# Mutating a nanobody against a bacterial YhcG N-terminal domain-containing protein

The starting design is a 119-residue nanobody (VHH) that sits against a largely helical surface of a bacterial YhcG N-terminal domain-containing protein. The structures are models, and whether a mutation strengthens, weakens or preserves binding is decided by computation, not by measurement.

Target sequence: MDKRFIDIIQLIKYSRINAIKVVNTELINLYWNIGEHISKKIELAEWGDSVVSELAKYIQQNEPDIKGFSDKNLWRMKQFYEIYKGFPNLSTLLREIG

Starting nanobody: EVQLLESGGGLVQPGGSLRLSCAASGRTDDLFSMAWFRQAPGKERELVSEIILGVIILYADSVKGRFTISRDNSKNTLYLQMNSLKPEDTAVYYCNARISRGKSLTDYWGQGTLVTVSS

Predicted starting complex, target first:
């Protein structure tokens, strides 16, 4: 590596790592919030189990550029929220993802 | 329909290192989490470390900074690198996988591998 450019190259690499961490944190927060919403709607009997599949189909049909929200993934988001909602220090959990 | 096989246990001196492996076979495409648990004689099985949704990593407080969990997706293998081992780490270590299919969540367990930390 050319010594004249070490500082710039390191800045570029550091910024890429930080951007990846931010994106992962936002995705996990989104999964948590969607999981919470689904969990509460089903618990309150406002949604039946079939509504999860209907939501997945609605997203596919009406928002085709949105990926990763299949029936299976929506159930995983609900399960993630339900299993870990009792854990103290959720912010500590999210920081350990880095 | 998921089978887990642990390996890498053994006898090691305090301060030593071991790496555990858990080979997963069968239908692992619906994986929710993989984890290491341990059970010392006369004690309840306890969580050591877990990977959730492929990205979220948890450690028990007693192993933070000493143990590292990782997964090789191409080999369907979970690893636990154990450094700075202490006598209190002596236990049978179990691999766990949770498979999510729709609203159901199913646990699968390996047979366990014994780790003994002793002078």
């Amino acid at each position: 590596m050319d010594k004249r450019f070490i500082d710039i190259i390191q800045l570029i690499k550091y910024s890429r790592i930080n951007a990846i961490k931010v994106v992962n944190t936002e995705l996990i927060n989104l999964y948590w919030n969607i999981g919470e919403h689904i969990s509460k709607k089903i618990e309150l009997a406002e949604w039946g189990d079939s509504v999860v599949s209907e939501l997945a189909k609605y997203i596919q049909q009406n928002e085709p550029d949105i990926k990763g929200f299949s029936d299976k993934n929506l159930w995983r988001m609900k399960q993630f929220y339900e299993i870990y909602k009792g854990f103290p220090n959720l912010s500590t959990l999210l920081r350990e993802i880095g | 329909e998921v089978q887990l096989l642990e390996s890498g246990g053994g006898l090691v001196q305090p301060g030593g290192s071991l790496r555990l492996s858990c080979a997963a076979s069968g239908r692992t495409d619906d994986l929710f989490s993989m984890a290491w648990f341990r059970q010392a004689p006369g004690k309840e099985r306890e969580l050591v470390s877990e990977i959730i949704l492929g990205v979220i990593i948890l450690y028990a407080d007693s192993v933070k900074g000493r143990f590292t969990i990782s997964r090789d997706n191409s080999k369907n293998t979970l690893y636990l690198q154990m450094n700075s081992l202490k006598p209190e780490d002596t236990a049978v270590y179990y691999c766990n996988a949770r498979i999510s299919r729709g609203k159901s969540l199913t646990d699968y367990w390996g047979q366990g591998t014994l780790v003994t930390v002793s002078s």

Numbering runs sequentially along each chain and follows no antibody scheme. Phe32 in the nanobody's CDR1 and Ile52, Leu53, Ile56 and Leu58 in CDR2 cover a hydrophobic patch around the target's Phe80 and Tyr84. CDR3 runs past the target's Trp75, Gln79 and Ile83. Salt bridges join the binder's Asp30 to target Lys72 and Arg76, its Lys103 to Asp49, and its framework Lys64 to Glu96.

Each variant is compared with its parent, the best design up to that point.

## D29E

Asp29 in CDR1 only grazes the target's Arg76. What D29E produces in the model is essentially unaltered binding, so the parent stays. Glutamate gets no firmer hold on Arg76, and binder Ile56 loses contact with target Ile97. Extra reach seems to buy nothing here.

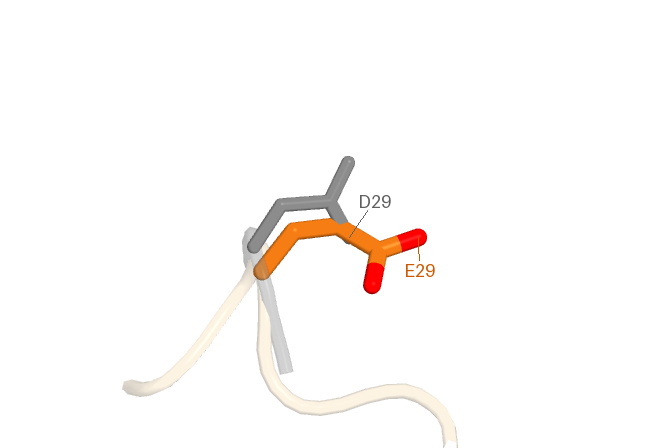
D29E, with no target residue near enough to draw; close-ups show the old side chain in gray, the new one in orange and target residues in blue. The close-ups each come from a single predicted structure, whose polar contacts are dashed; the text counts only contacts that most of the models share.

## D30Y

Neighboring Asp30 forms salt bridges with the target's Lys72 and Arg76. The D30Y change is predicted to be about neutral and is not kept. Tyrosine cannot form those bridges, which hints that they are dispensable, but this variant's pose is too uncertain to say what it does instead.

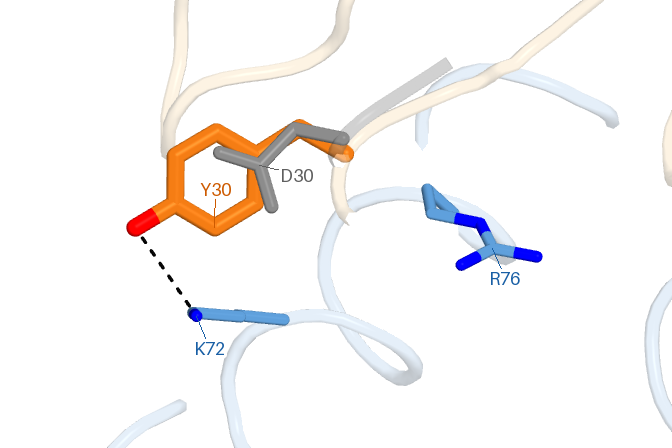
D30Y beside target Lys72 and Arg76.

## E50K

Glu50 in CDR2 hydrogen-bonds to the target's Tyr84. In silico, the E50K variant's affinity declines relative to the parent, and it is dropped. No dependable pose emerges. Lysine reverses the charge and cannot accept a hydrogen bond from the tyrosine hydroxyl, either of which could matter.

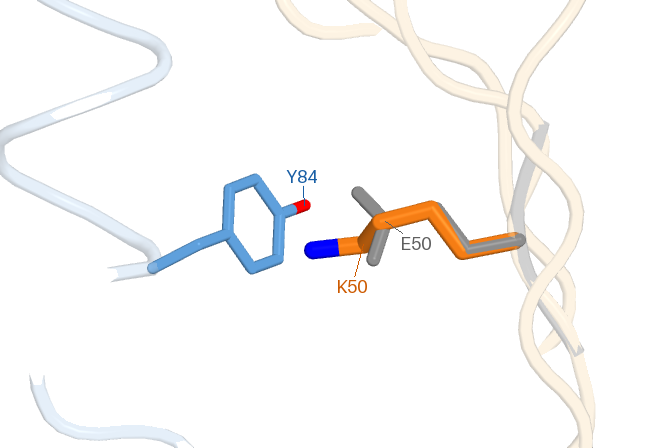
E50K, laid onto the parent's pose, with target Tyr84.

## L53R

Leu53 in CDR2 rests against the target's Arg76 and Phe80. Introduced into this binder, L53R is a roughly neutral change for predicted binding, and leucine stays. Arginine gives up Phe80 and lies along Arg76, bringing like charges together. The contacts do not explain why this costs so little.

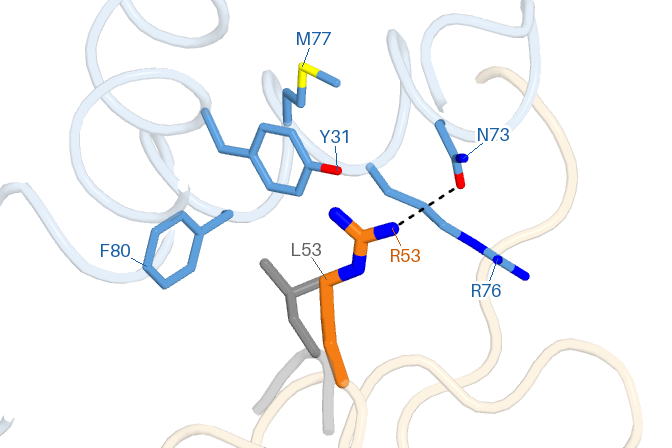
L53R among target Tyr31, Arg76, Met77 and Phe80.

## L105I

Leu105 in CDR3 leans on the target's Ile83. L105I seems to help computed binding and becomes the parent. Isoleucine only brushes Gln79 and Ile83, so added contact cannot account for the gain. Its branching close to the backbone may steady the loop.

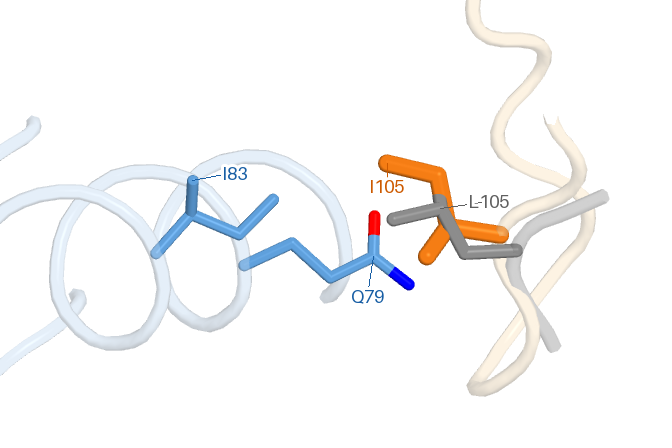
L105I near target Gln79 and Ile83.

## L53F

In this parent, Leu53 contacts the target's Phe80. What L53F produces is tighter predicted binding, and it is carried forward. Phenylalanine keeps Phe80 and adds Tyr31, although binder Val55 loses contact with target Ile28. A broad ring probably fits between these aromatic residues better than leucine does.

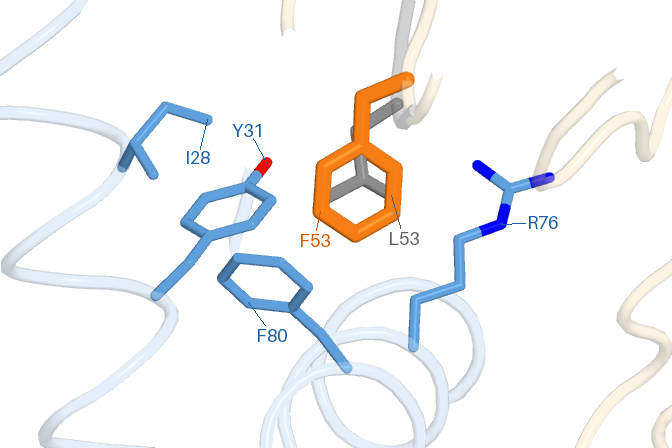
L53F with target Ile28, Tyr31, Arg76 and Phe80.

## I52L and I105W

The binder's Ile52 sits against target Phe80 and Tyr84, while Ile105 now lies against Gln79. The combined I52L and I105W change badly hurts predicted binding and is discarded. The model cannot place this variant reliably. Reshaping a central contact or crowding CDR3 with tryptophan could be responsible, and the two cannot be separated.

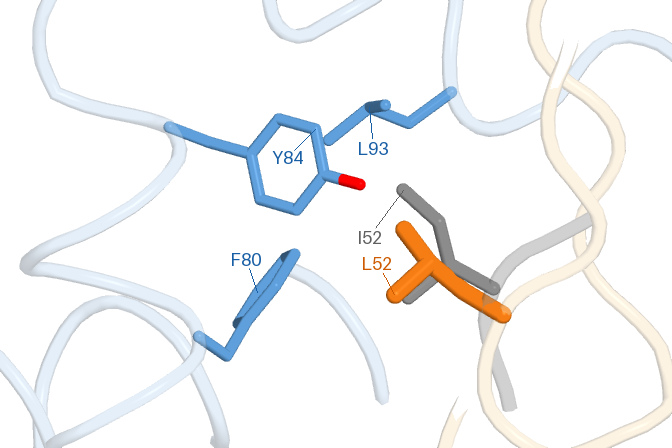
I52L with target Phe80, Tyr84 and Leu93.

## F53G

Phe53 contacts the target's Tyr31 and Phe80. In silico, F53G lowers affinity relative to the parent, so phenylalanine stays. Glycine makes no lasting contact with the target. Leucine, arginine and phenylalanine all offer some surface to pack with, and removing it probably leaves a gap and a looser loop.

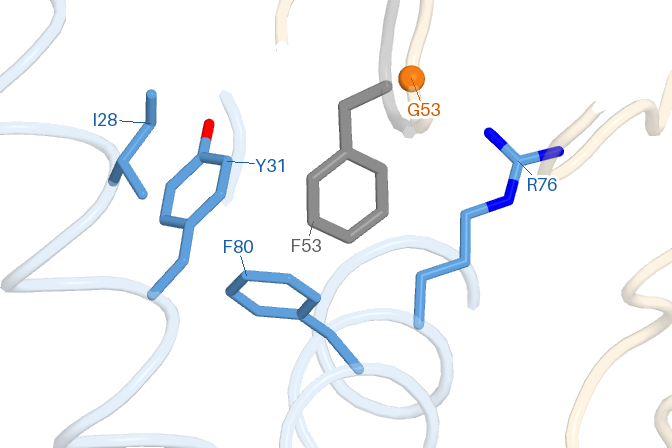
F53G with target Ile28, Tyr31, Arg76 and Phe80.

## I105Q

Ile105 touches the target's Gln79. Introduced into this binder, I105Q is a major setback for predicted binding and is rejected. There is no trustworthy pose to inspect. Since both leucine and isoleucine serve here, the position likely needs a compact hydrophobic side chain, perhaps partly to support CDR3 itself.

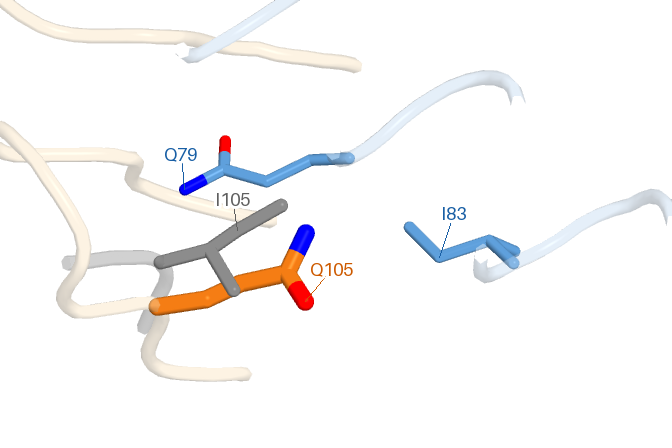
I105Q near target Gln79 and Ile83.

## G102R

Gly102 in CDR3 hydrogen-bonds through its backbone to the target's Gln79. G102R seems to hurt computed binding and is not kept. Yet arginine retains that bond, forms a salt bridge with Asp71 and lies against Trp75. Meanwhile, a backbone bond to Gln79 shifts from binder Lys103 to Ser104. These contacts do not explain the decline, a reminder that a new salt bridge guarantees nothing.

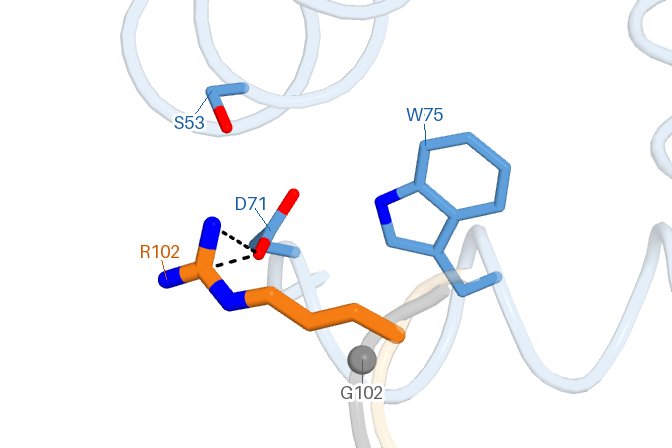
G102R with target Ser53, Asp71 and Trp75.

## K103R

Lys103 lies against the target's Asp49 and Trp75, with a salt bridge to Asp49 and a backbone hydrogen bond to Gln79. What K103R produces is much the same predicted binding, so lysine stays. Arginine reproduces all these contacts, suggesting that either long, positive side chain will do.

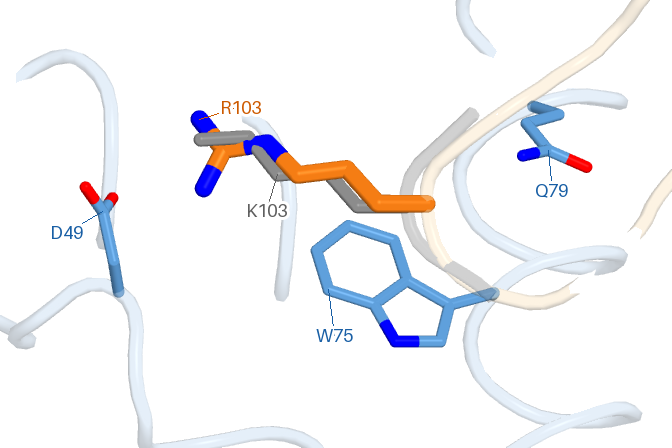
K103R with target Asp49, Trp75 and Gln79.

## R98L and S100N

In CDR3, Arg98 lightly touches the target's Ile83 and Tyr84, and Ser100 hydrogen-bonds to Gln79. The R98L and S100N change severely hurts predicted binding and is dropped. The pose is unreliable. Asparagine may not fit where serine bonds, or arginine may help shape the loop, but neither mutation is tested alone.

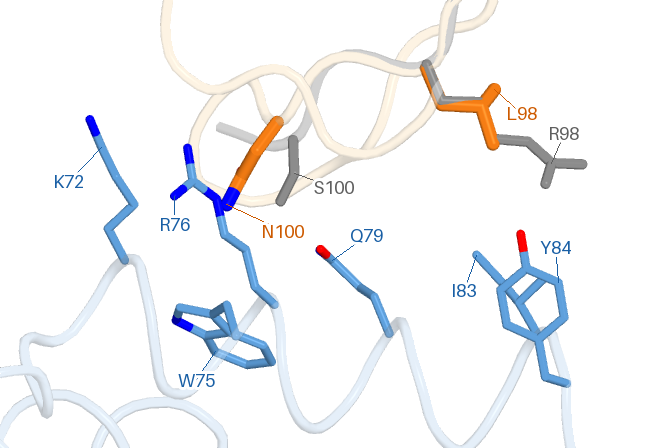
R98L and S100N, laid onto the parent's pose, with target Trp75, Arg76, Gln79, Ile83 and Tyr84.

## F32W and E50L

The binder's Phe32 nestles among target Gln79, Phe80, Ile83 and Tyr84, and Glu50 bonds to Tyr84. In silico, the F32W and E50L variant's affinity falls far below the parent's, and it is discarded. It has no convincing pose. Tryptophan may overfill the site, and leucine cannot make the hydrogen bond, so either or both could be at fault.

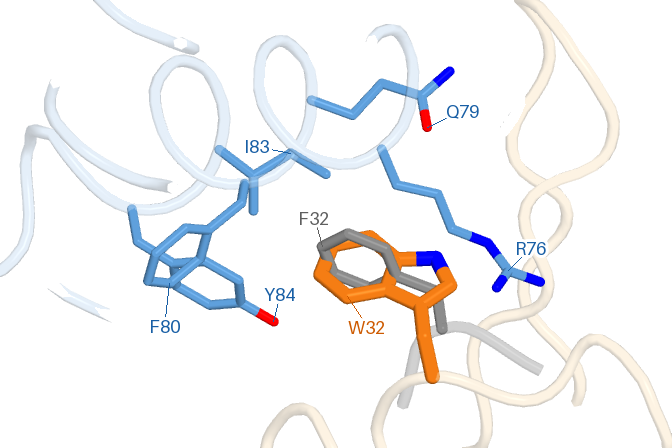
F32W with target Arg76, Gln79, Phe80, Ile83 and Tyr84.

## F32N

This mutation changes only Phe32, the ring lying among target Gln79, Phe80, Ile83 and Tyr84. Introduced into this binder, F32N is a large setback for predicted binding, and phenylalanine stays. Again the pose is uncertain. A small polar amide presumably cannot replace the ring's hydrophobic packing at the center of the interface.

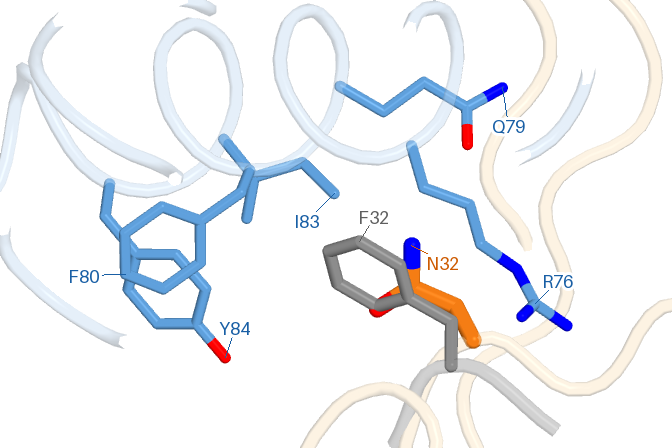
F32N with target Arg76, Gln79, Phe80, Ile83 and Tyr84.

## D30N

Asp30 still pairs with the target's Lys72 and Arg76. D30N seems to matter little for computed binding, and the parent stands. Asparagine trades the salt bridges for a hydrogen bond to Lys72. Together with D30Y, this suggests the charge contributes little, perhaps because water competes for these partners.

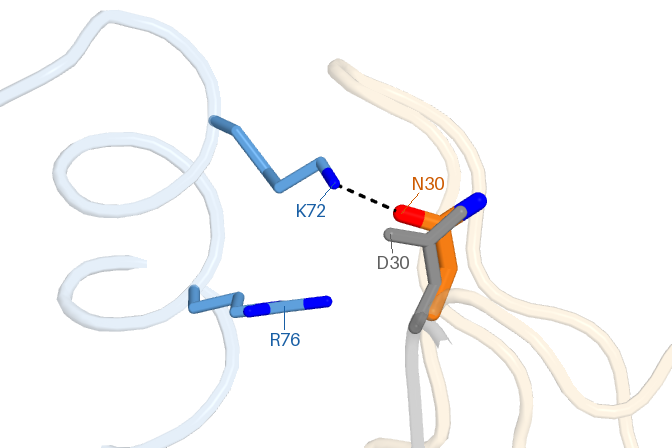
D30N beside target Lys72 and Arg76.

## E50D and G102M

The binder's Glu50 bonds to target Tyr84, and the Gly102 backbone to Gln79. What E50D and G102M produce together is tighter predicted binding, and both enter the parent. Aspartate keeps its hydrogen bond and also nestles against Tyr84. Methionine keeps the backbone bond and spreads across Asp71, Lys72 and Trp75. Binder Asp30 loses its bridge to Arg76, and Lys103 its backbone bond to Gln79.

A shorter acid may fit Tyr84 more snugly, and uncharged methionine may suit the Trp75 surface better than arginine does. Neither mutation can take the credit alone.

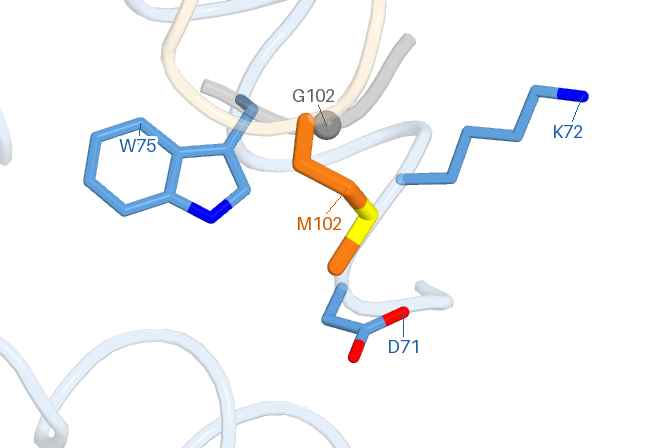
G102M with target Asp71, Lys72 and Trp75.

## V55W

Val55 in CDR2 makes only glancing contact with the target's Ile97. The V55W change helps predicted binding and is kept. Tryptophan reaches Asn24 and Ile28, and binder Ser104 gains a backbone hydrogen bond to Gln79. The large ring likely covers helix surface that valine leaves unused.

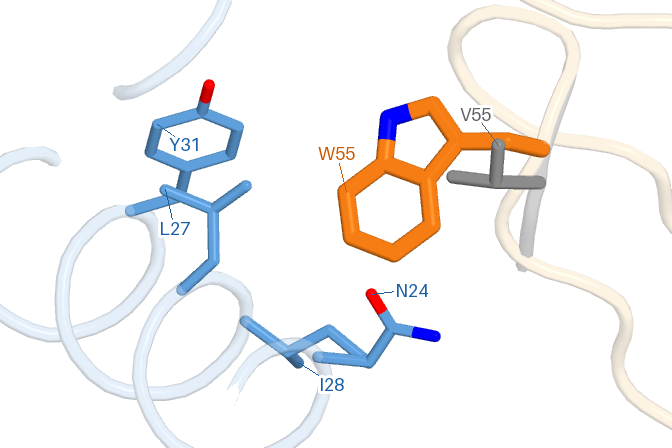
V55W with target Asn24, Leu27, Ile28 and Tyr31.

## The resulting design

The best design overall carries E50D, L53F, V55W, G102M and L105I. Its predicted binding is far better than the starting design's, though the modelled interface is only moderately certain.

Final nanobody: EVQLLESGGGLVQPGGSLRLSCAASGRTDDLFSMAWFRQAPGKERELVSDIIFGWIILYADSVKGRFTISRDNSKNTLYLQMNSLKPEDTAVYYCNARISRMKSITDYWGQGTLVTVSS

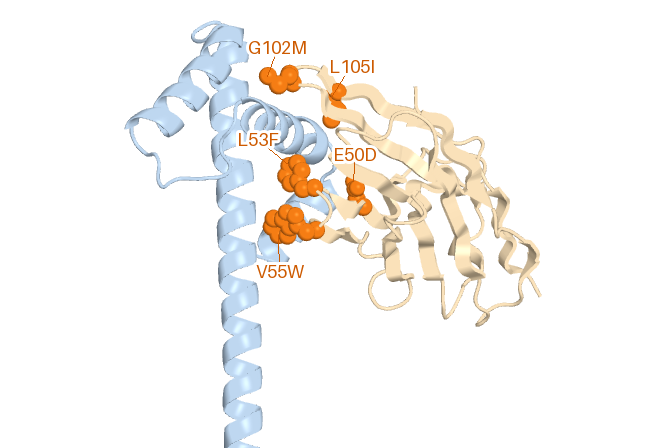
The final complex, with the target pale blue, the binder pale orange and side chains that differ from the start as orange spheres.

## What this target wants from a binder

The predictions favor hydrophobic coverage of the target's Phe80, Ile83 and Tyr84, centered on binder Phe32 with Ile52 and Leu58 alongside. They also favor aromatic rings at binder positions 53 and 55, extending that coverage to target Tyr31, Asn24 and Ile28. Position 50 appears to need an acid that bonds to Tyr84; aspartate there does well in combination with Met102, which lies against target Trp75.

In CDR3, the favored designs hydrogen-bond to target Gln79 through Ser100 and the backbone, offer lysine or arginine at 103 to target Asp49, and carry isoleucine at 105. Binder positions 29 and 30 look tolerant.

The predictions argue against asparagine at 32, lysine at 50, glycine at 53, arginine at 102 and glutamine at 105. The pairs I52L with I105W, R98L with S100N, and F32W with E50L are also best avoided, though the responsible mutation in each remains unknown.